The target is a MazG-like family protein from Actinomycetes.

Target sequence: MSTAPNVHMLDIAAIAELAGFLNRHNGREVGEMSMQMLKLAEEYGEAVSAWIGYTGQNPRKGVTHSLDDVLDELADVAIAAMVGIQRLGADPATVIGAKIAQMQGRYDRVEATR

Starting minibinder sequence: MTEEERKERARKQYERVYRALKKLADAADNPEIEAYVEEFKKLLDNDDATFADYMKVVLKIFSVPLR

This is the structural model for those sequences.
């Protein structure tokens, strides 16, 4: 038995629904897409803050965040990127899937030259 | 969406970025990051500031080495 209770899988259809809602209500002009790019900067800042807090890299404050906090912020970065891809007119599963295949091909080539 | 509404949405997003960057500056305890975050804050008071103006400051912040 491999299932875990309360597991939620990545729901690409939900990403598409959110992106569609944002496009219908806010538009898709360059200014709006620029704000979508700024969302990535926002989420990145939150993720680095959580990482510093988790690792205790600020000695004045020590450890202030859990691993779950870091994972939550990294999930927000991923969601913002997928929403951005969808809002720009592409399917995030397709785009990300192609990039994963590229990475695996490079890894296989490096292993073959050993 | 009206032009006024569009401007207000943009201002709110810049303010969210500022708050996240301020949180980063505080977490890092780094005076160089802090100074750049203050540069970002000043842009919020400049009606002529462009997306490029803001992103130049963001790139400075993200380029500061952390210890």
């Amino acid at each position: 038995m491999s299932t875990a209770p309360n597991v939620h899988m990545l729901d690409i259809a939900a990403i598409a629904e959110l992106a569609g809602f944002l496009n219908r209500h806010n538009g898709r002009e360059v200014g709006e897409m620029s704000m979508q790019m700024l969302k990535l900067a926002e989420e990145y800042g939150e993720a680095v803050s959580a990482w510093i807090g988790y690792t205790g890299q600020n000695p004045r404050k020590g450890v202030t965040h859990s691993l779950d906090d870091v994972l939550d912020e990294l999930a927000d970065v991923a969601i913002a990127a997928m929403v951005g891809i969808q809002r720009l007119g592409a399917d995030p599963a397709t785009v990300i899937g192609a990039k994963i295949a590229q990475m695996q091909g490079r890894y296989d080539r490096v292993e073959a030259t050993r | 969406m009206t032009e006024e509404e569009r401007k207000e949405r943009a201002r709110k997003q810049y303010e969210r970025v500022y708050r996240a960057l301020k949180k980063l500056a505080d977490a890092a305890d780094n005076p160089e990051i802090e100074a750049y975050v203050e540069e970002f804050k000043k842009l919020l008071d400049n009606d002529d500031a462009t997306f490029a103006d803001y992103m130049k400051v963001v790139l400075k912040i993200f380029s500061v080495p952390l210890r």

All structures here are models, and computation rather than experiment decides whether an edit strengthens binding, weakens it or leaves it alone.

The first variant makes the edits Arg16→Leu and Lys23→Asn in the binder's first helix. Arg16 lies against target Glu42, close to the like charge of target Lys39, while Lys23 contacts target Glu46 and Ser49 and forms a salt bridge with the former. Predicted binding is essentially unchanged, so the starting design remains the template, the best design so far and the one on which edits are made. Leu16 only grazes Glu42, and Asn23 only grazes Ser49. Relief of the repulsion near Lys39 may offset the lost salt bridge, or neither interaction may matter much.

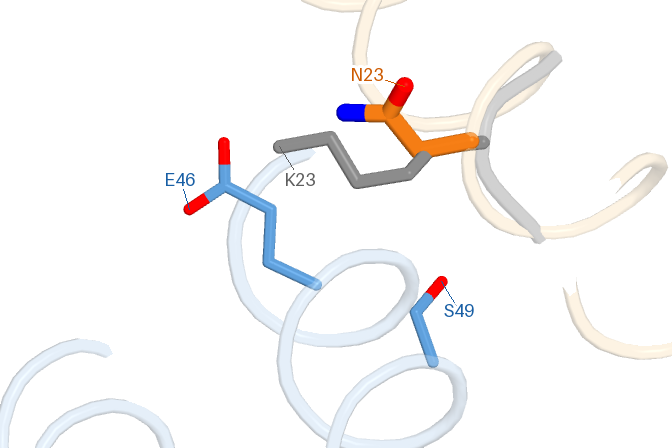
Binder edit Lys23→Asn near target Glu46 and Ser49, with the old side chain in gray, the new one in orange and target residues in blue. In every panel, a dashed line is a polar contact in that particular model; a bond that most other predictions lack is treated as absent in the text.

The second variant combines Tyr14→Arg in the first helix with Phe62→Val in the third. Tyr14 rests on target Met35 and Leu38, and Phe62 on target Tyr44. The variant is level with the template by the score and is not kept. Arg14 retains only a marginal contact with Leu38, but Val62 still reaches Tyr44. Binder Arg9, Val17 and Leu24 gain contacts with target Met35, Glu42 and Tyr44, respectively, while Leu24 loses a backbone hydrogen bond with target Ser49. These small adjustments may compensate for the missing aromatic rings.

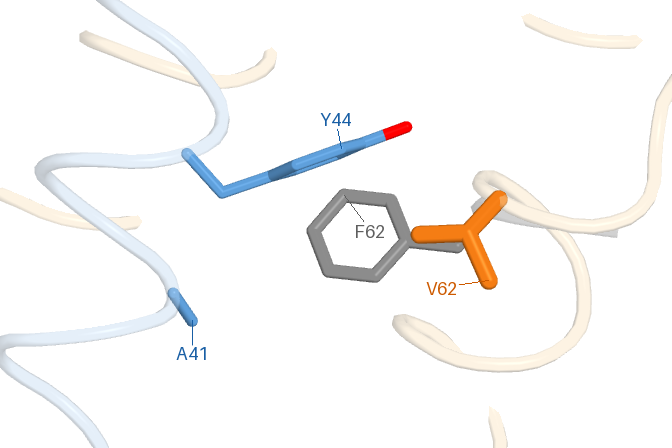
Binder edit Phe62→Val, shown with target Ala41 and Tyr44.

Ala20→Leu is next paired with Phe62→Ala. Ala20, in the first helix, sits against target Glu42 and Glu46, and Phe62 meets target Tyr44. The pair is predicted to diminish binding and is dropped. The complex cannot be modelled reliably, so the new contacts are unknown. Leucine may be too bulky for the space beside the glutamates, or alanine too short to cover Tyr44 as valine could.

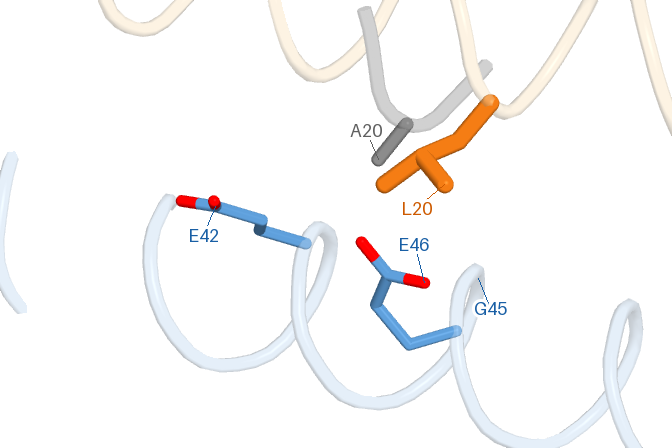
Binder edit Ala20→Leu, shown with target Glu42, Gly45 and Glu46.

Another variant carries Arg6→Asn and Gln13→His, both in the first helix. Arg6 only brushes target Glu29, whereas Gln13 lies across target Met35 and Leu38 and hydrogen-bonds to target Glu42. This variant underperforms in silico, and the template stands. No dependable binding geometry emerges. Gln13 is the likelier source of the loss, since a rigid histidine ring may not reproduce both its packing and its hydrogen bond, but the edits are not tested separately.

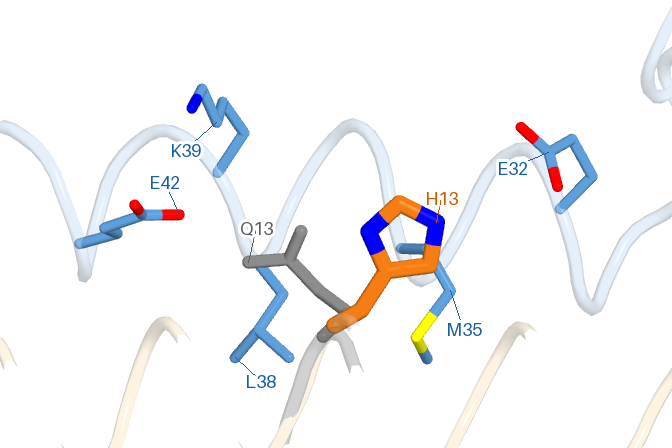
Binder edit Gln13→His, shown with target Glu32, Met35, Leu38, Lys39 and Glu42.

Met1→Asn at the binder's N-terminus is combined with Lys22→Tyr in the first helix. Met1 leans on target Asn26, and Lys22 makes no persistent contact with the target. Together the edits are expected to enhance affinity greatly, and the variant becomes the template. Asn1 keeps the contact with Asn26 and adds a hydrogen bond to its backbone, which the methionine side chain cannot supply. Binder Arg9 also gains a hydrogen bond to that backbone, and binder Asp26 forms a salt bridge with target Lys61. Tyr22 does not engage the target. Better polar anchoring around Asn26 is a plausible explanation, although this variant alone cannot divide the credit.

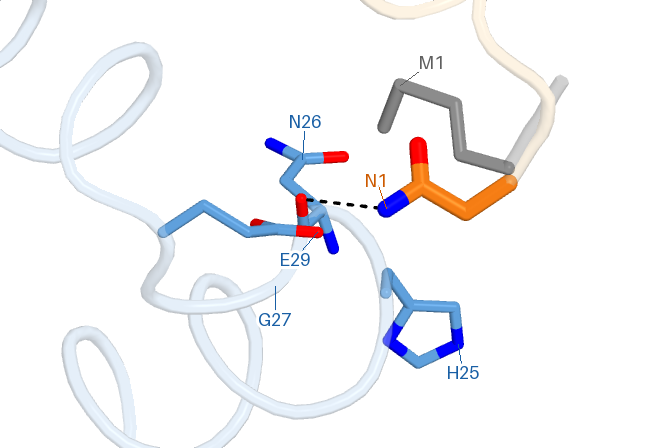
Binder edit Met1→Asn, shown with target His25, Asn26, Gly27 and Glu29.

The single edit Arg6→Lys replaces the binder arginine that brushes target Glu29. It has no appreciable effect on predicted affinity and is not adopted. Lys6 forms a salt bridge with Glu29, but an ion pair at the edge of an interface competes with water and may be worth little.

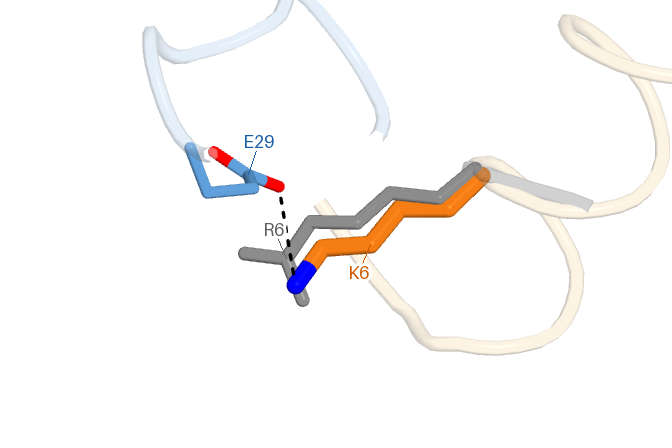
Binder edit Arg6→Lys, shown with target Glu29.

Leu24→Glu and Asp26→Glu alter the far end of the first helix. Leu24 lies against target Val48 and shares a backbone hydrogen bond with target Ser49, while Asp26 pairs with target Lys61. The variant is predicted to bind far worse and is discarded. Its placement on the target is too uncertain to assign contacts. Forcing a carboxylate against the nonpolar Val48 is probably costly. The edit at position 26 preserves the charge, though its extra length could also contribute.

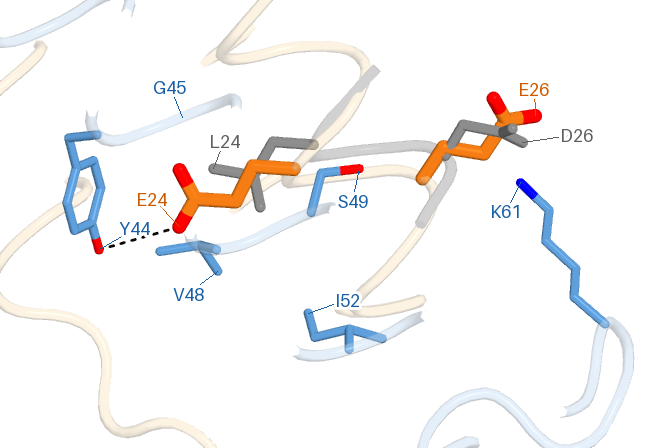
Binder edits Leu24→Glu and Asp26→Glu, shown with target Tyr44, Gly45, Val48, Ser49, Ile52 and Lys61.

The next variant joins Asn1→Met to Arg6→Lys. In the template, Asn1 touches target Asn26 and hydrogen-bonds to its backbone, and Arg6 skims target Glu29. The result is inferior by the score, so Asn1 and Arg6 stay. Met1 still touches Asn26, but neither it nor binder Arg9 hydrogen-bonds to that backbone, and Lys6 only skims Glu29. Because Arg6→Lys alone is neutral on this template, the loss points to position 1.

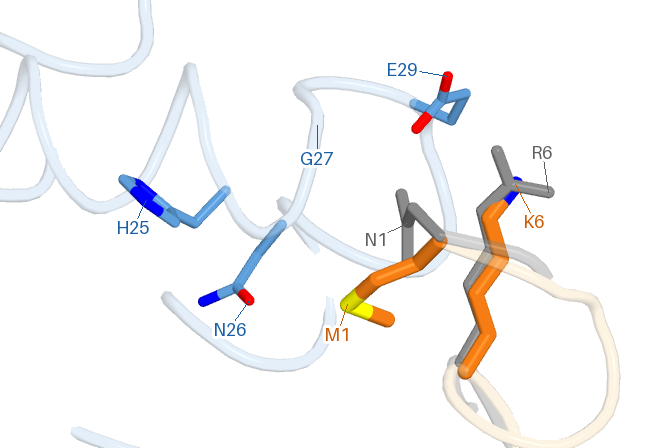
Binder edits Asn1→Met and Arg6→Lys, shown with target His25, Asn26, Gly27 and Glu29.

Asn1→Met is then paired with Lys42→Arg in the second helix. Asn1 holds the backbone of target Asn26, while Lys42 has no regular partner on the target. These edits are expected to reduce affinity and are not retained. Met1 again touches Asn26 without a hydrogen bond, and binder Arg9 now bonds to that residue's side chain instead of its backbone. Arg42 stays clear of the target. Both reversions thus suggest that the hydrogen bonds to the Asn26 backbone are valuable, without excluding a separate contribution from binder Tyr22.

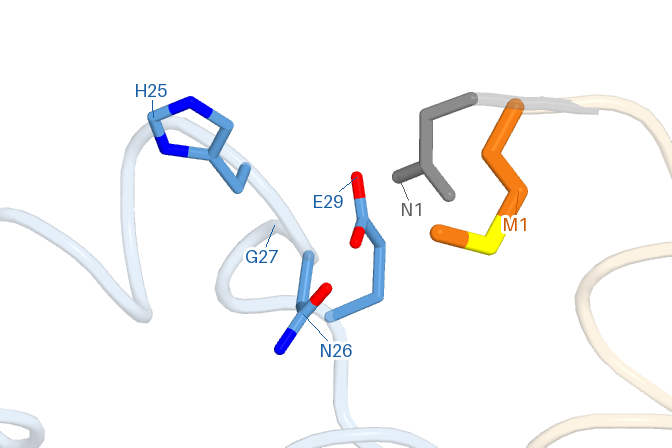
Binder edit Asn1→Met, shown with target His25, Asn26, Gly27 and Glu29.

Ala27→Lys and Asp29→Thr fall at the end of the first helix and in the following loop. Ala27 nestles against target Ser49 and Ile52 and makes a backbone hydrogen bond with target Asn58, and Asp29 forms a salt bridge with target Arg60. The variant underperforms severely in silico, leaving the template in place. Modelling yields no trustworthy complex. A long, charged lysine probably fits poorly where a methyl group sat, and threonine cannot replace the charge that pairs with Arg60. Either edit, or both, could be responsible.

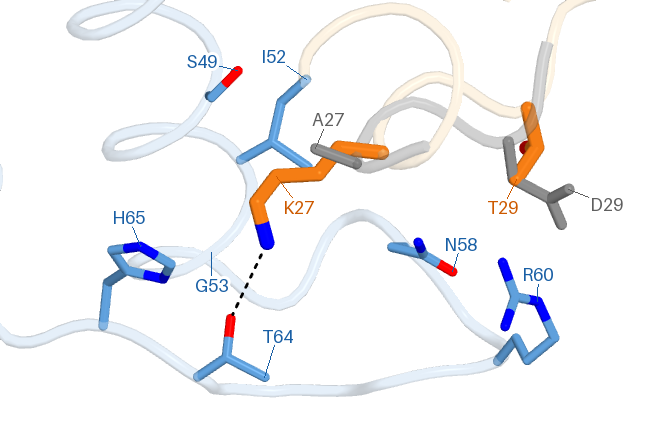
Binder edits Ala27→Lys and Asp29→Thr, shown with target Ser49, Ile52, Gly53, Asn58, Arg60, Thr64 and His65.

Tyr14→Ile is tested with Arg67→Phe at the binder's C-terminus. Tyr14 covers target Met35 and Leu38, whereas Arg67 has no lasting contact with the target. The combination is predicted to boost binding and becomes the template. Ile14 contacts only Met35, while Phe67 settles against target Ile52, Gln57 and Asn58. Binder Gln13 gains a contact with target Lys39, and binder Asn1 loses its packing against target Asn26. The additional surface covered by the terminal ring is an attractive explanation, but neither edit is isolated.

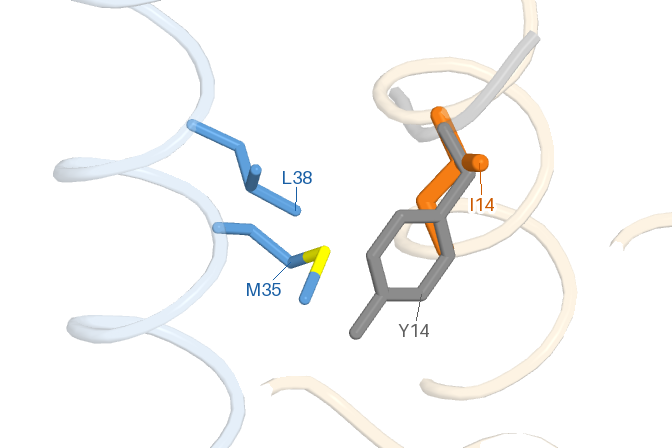
Binder edit Tyr14→Ile, shown with target Met35 and Leu38.

Arg6→Lys is applied to this template, in which Arg6 lies against target Glu29 and forms a salt bridge with it. The two designs perform comparably in silico, and arginine is kept. Lys6 makes only a glancing contact with Glu29, so losing this salt bridge appears to matter as little as gaining it did.

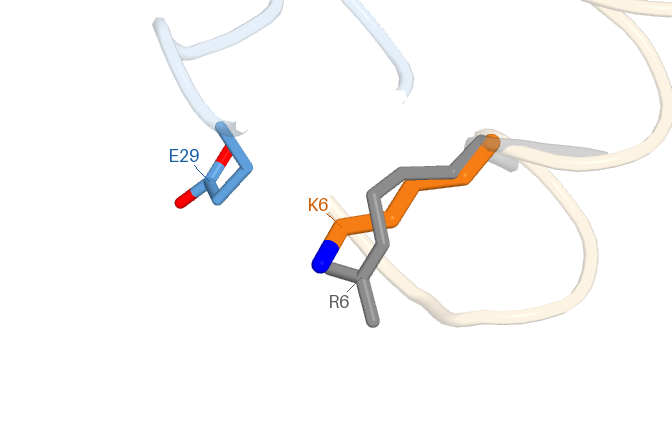
Binder edit Arg6→Lys, shown with target Glu29.

Phe40→Tyr in the second helix accompanies Asp53→Gln in the third. Neither original residue consistently touches the target. Affinity is expected to stay about the same, and the edits are not carried forward. The new side chains also remain off the interface, which probably explains the result. Binder Asn1 regains its packing against target Asn26 and binder Val17 reaches target Glu42, without evident benefit.

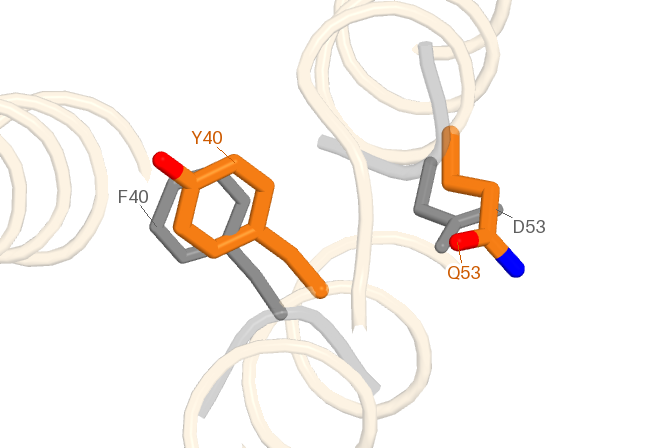
Binder edits Phe40→Tyr and Asp53→Gln, with no target residue near enough to be drawn.

Asn30→Ser changes the loop after the first helix, where Asn30 has no stable contact with the target. This variant is superior by the score and takes over as the template. Ser30 does not engage the target either, but binder Met55, in the third helix, now meets target Leu38. Serine may subtly alter the loop and the seating of the helices, although the contacts do not establish a mechanism.

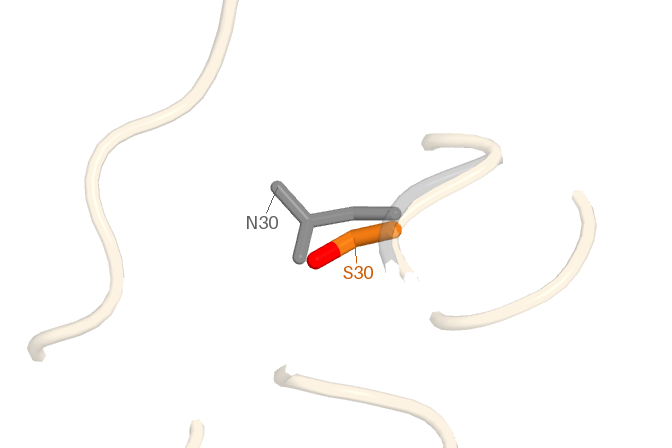
Binder edit Asn30→Ser, with no target residue near enough to be drawn.

Arg6→Lys is examined on the Ser30 template, where Arg6 makes no sustained contact with the target. Predicted binding holds steady, and the edit is not taken up. Lys6 lightly touches target Glu29, and binder Phe67 loses its contact with target Asn58. The two basic residues again seem interchangeable at this peripheral position.

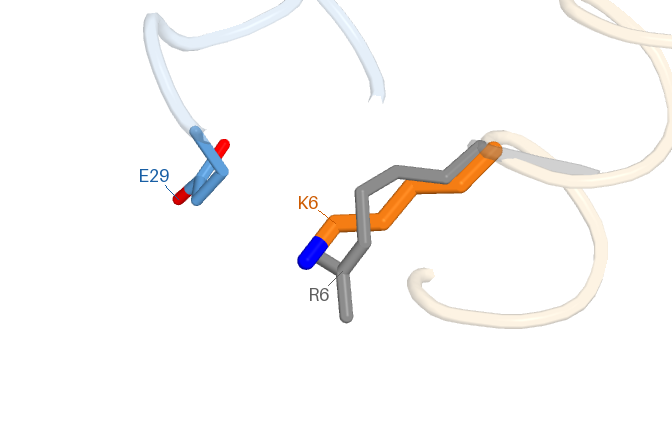
Binder edit Arg6→Lys, shown with target Glu29.

Ile14→Leu and Arg16→Met flank the middle of the first helix. Ile14 contacts target Met35, and Arg16 lies against target Glu42 near target Lys39. The edits are predicted to diminish binding sharply and are rejected. Leu14 still meets Met35, and Met16 barely reaches Glu42. The larger change is at the unedited binder Gln13, which loses its contacts with target Leu38 and Lys39 and its hydrogen bond to Glu42. Earlier variants tolerate Arg14 and Leu16, so the loss more likely reflects this combination disturbing Gln13 than a strict need for either template residue.

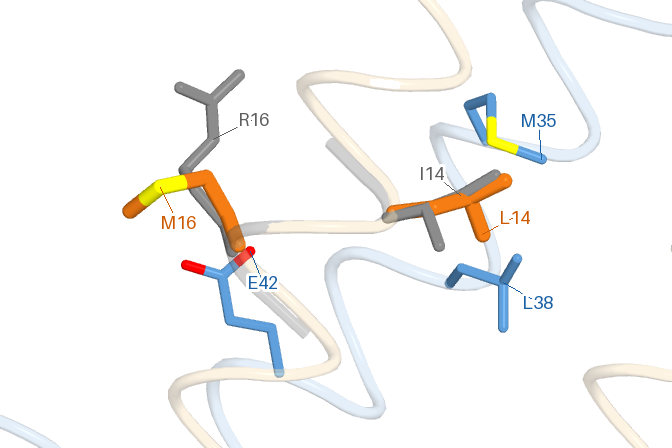
Binder edits Ile14→Leu and Arg16→Met, shown with target Met35, Leu38 and Glu42.

The best design overall is the Ser30 template, which carries Met1→Asn, Tyr14→Ile, Lys22→Tyr, Asn30→Ser and Arg67→Phe. It is predicted to bind far better than the starting design, and its interface is modelled with confidence.

Final sequence: NTEEERKERARKQIERVYRALYKLADAADSPEIEAYVEEFKKLLDNDDATFADYMKVVLKIFSVPLF

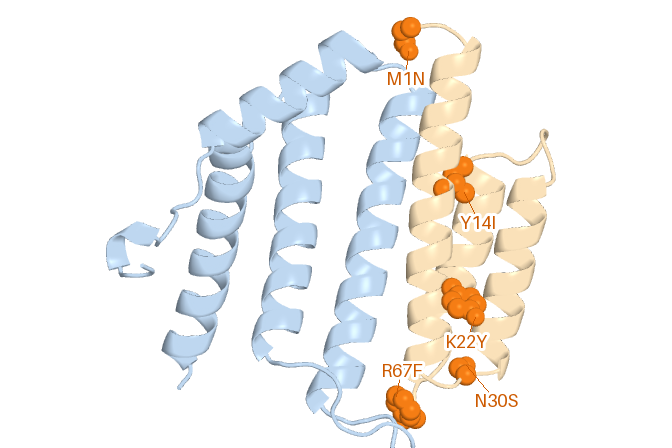
The whole final complex, with the target in pale blue, the binder in pale orange and side chains that differ from the start as orange spheres.

For this target, the predictions favor a long binder helix with polar anchors at both ends. At one end, binder Asn1 and Arg9 hydrogen-bond to the backbone of target Asn26, and Arg9 pairs with target Glu32. At the other, acidic binder residues 26 and 29 meet target Lys61 and Arg60. Between them, the favored design keeps Gln13 bonded to target Glu42, alanines at the close-fitting positions 20 and 27, and Leu24 against target Val48. Nonpolar binder residues cover the rest: Ala10 and Ile14 on target Met35, Val17, Phe51 and Met55 on target Leu38, Phe62 on target Tyr44, and Phe67 beside target Ile52 and the loop that follows. Serine is preferred to asparagine at binder position 30, whereas lysine and arginine serve equally at position 6.

The predictions disfavor methionine at binder position 1, bulk at 20 or 27, charge at 24, loss of the acid at 29, alanine at 62 and anything that displaces Gln13. Most of these cautions rest on paired edits, so the individual culprits remain uncertain.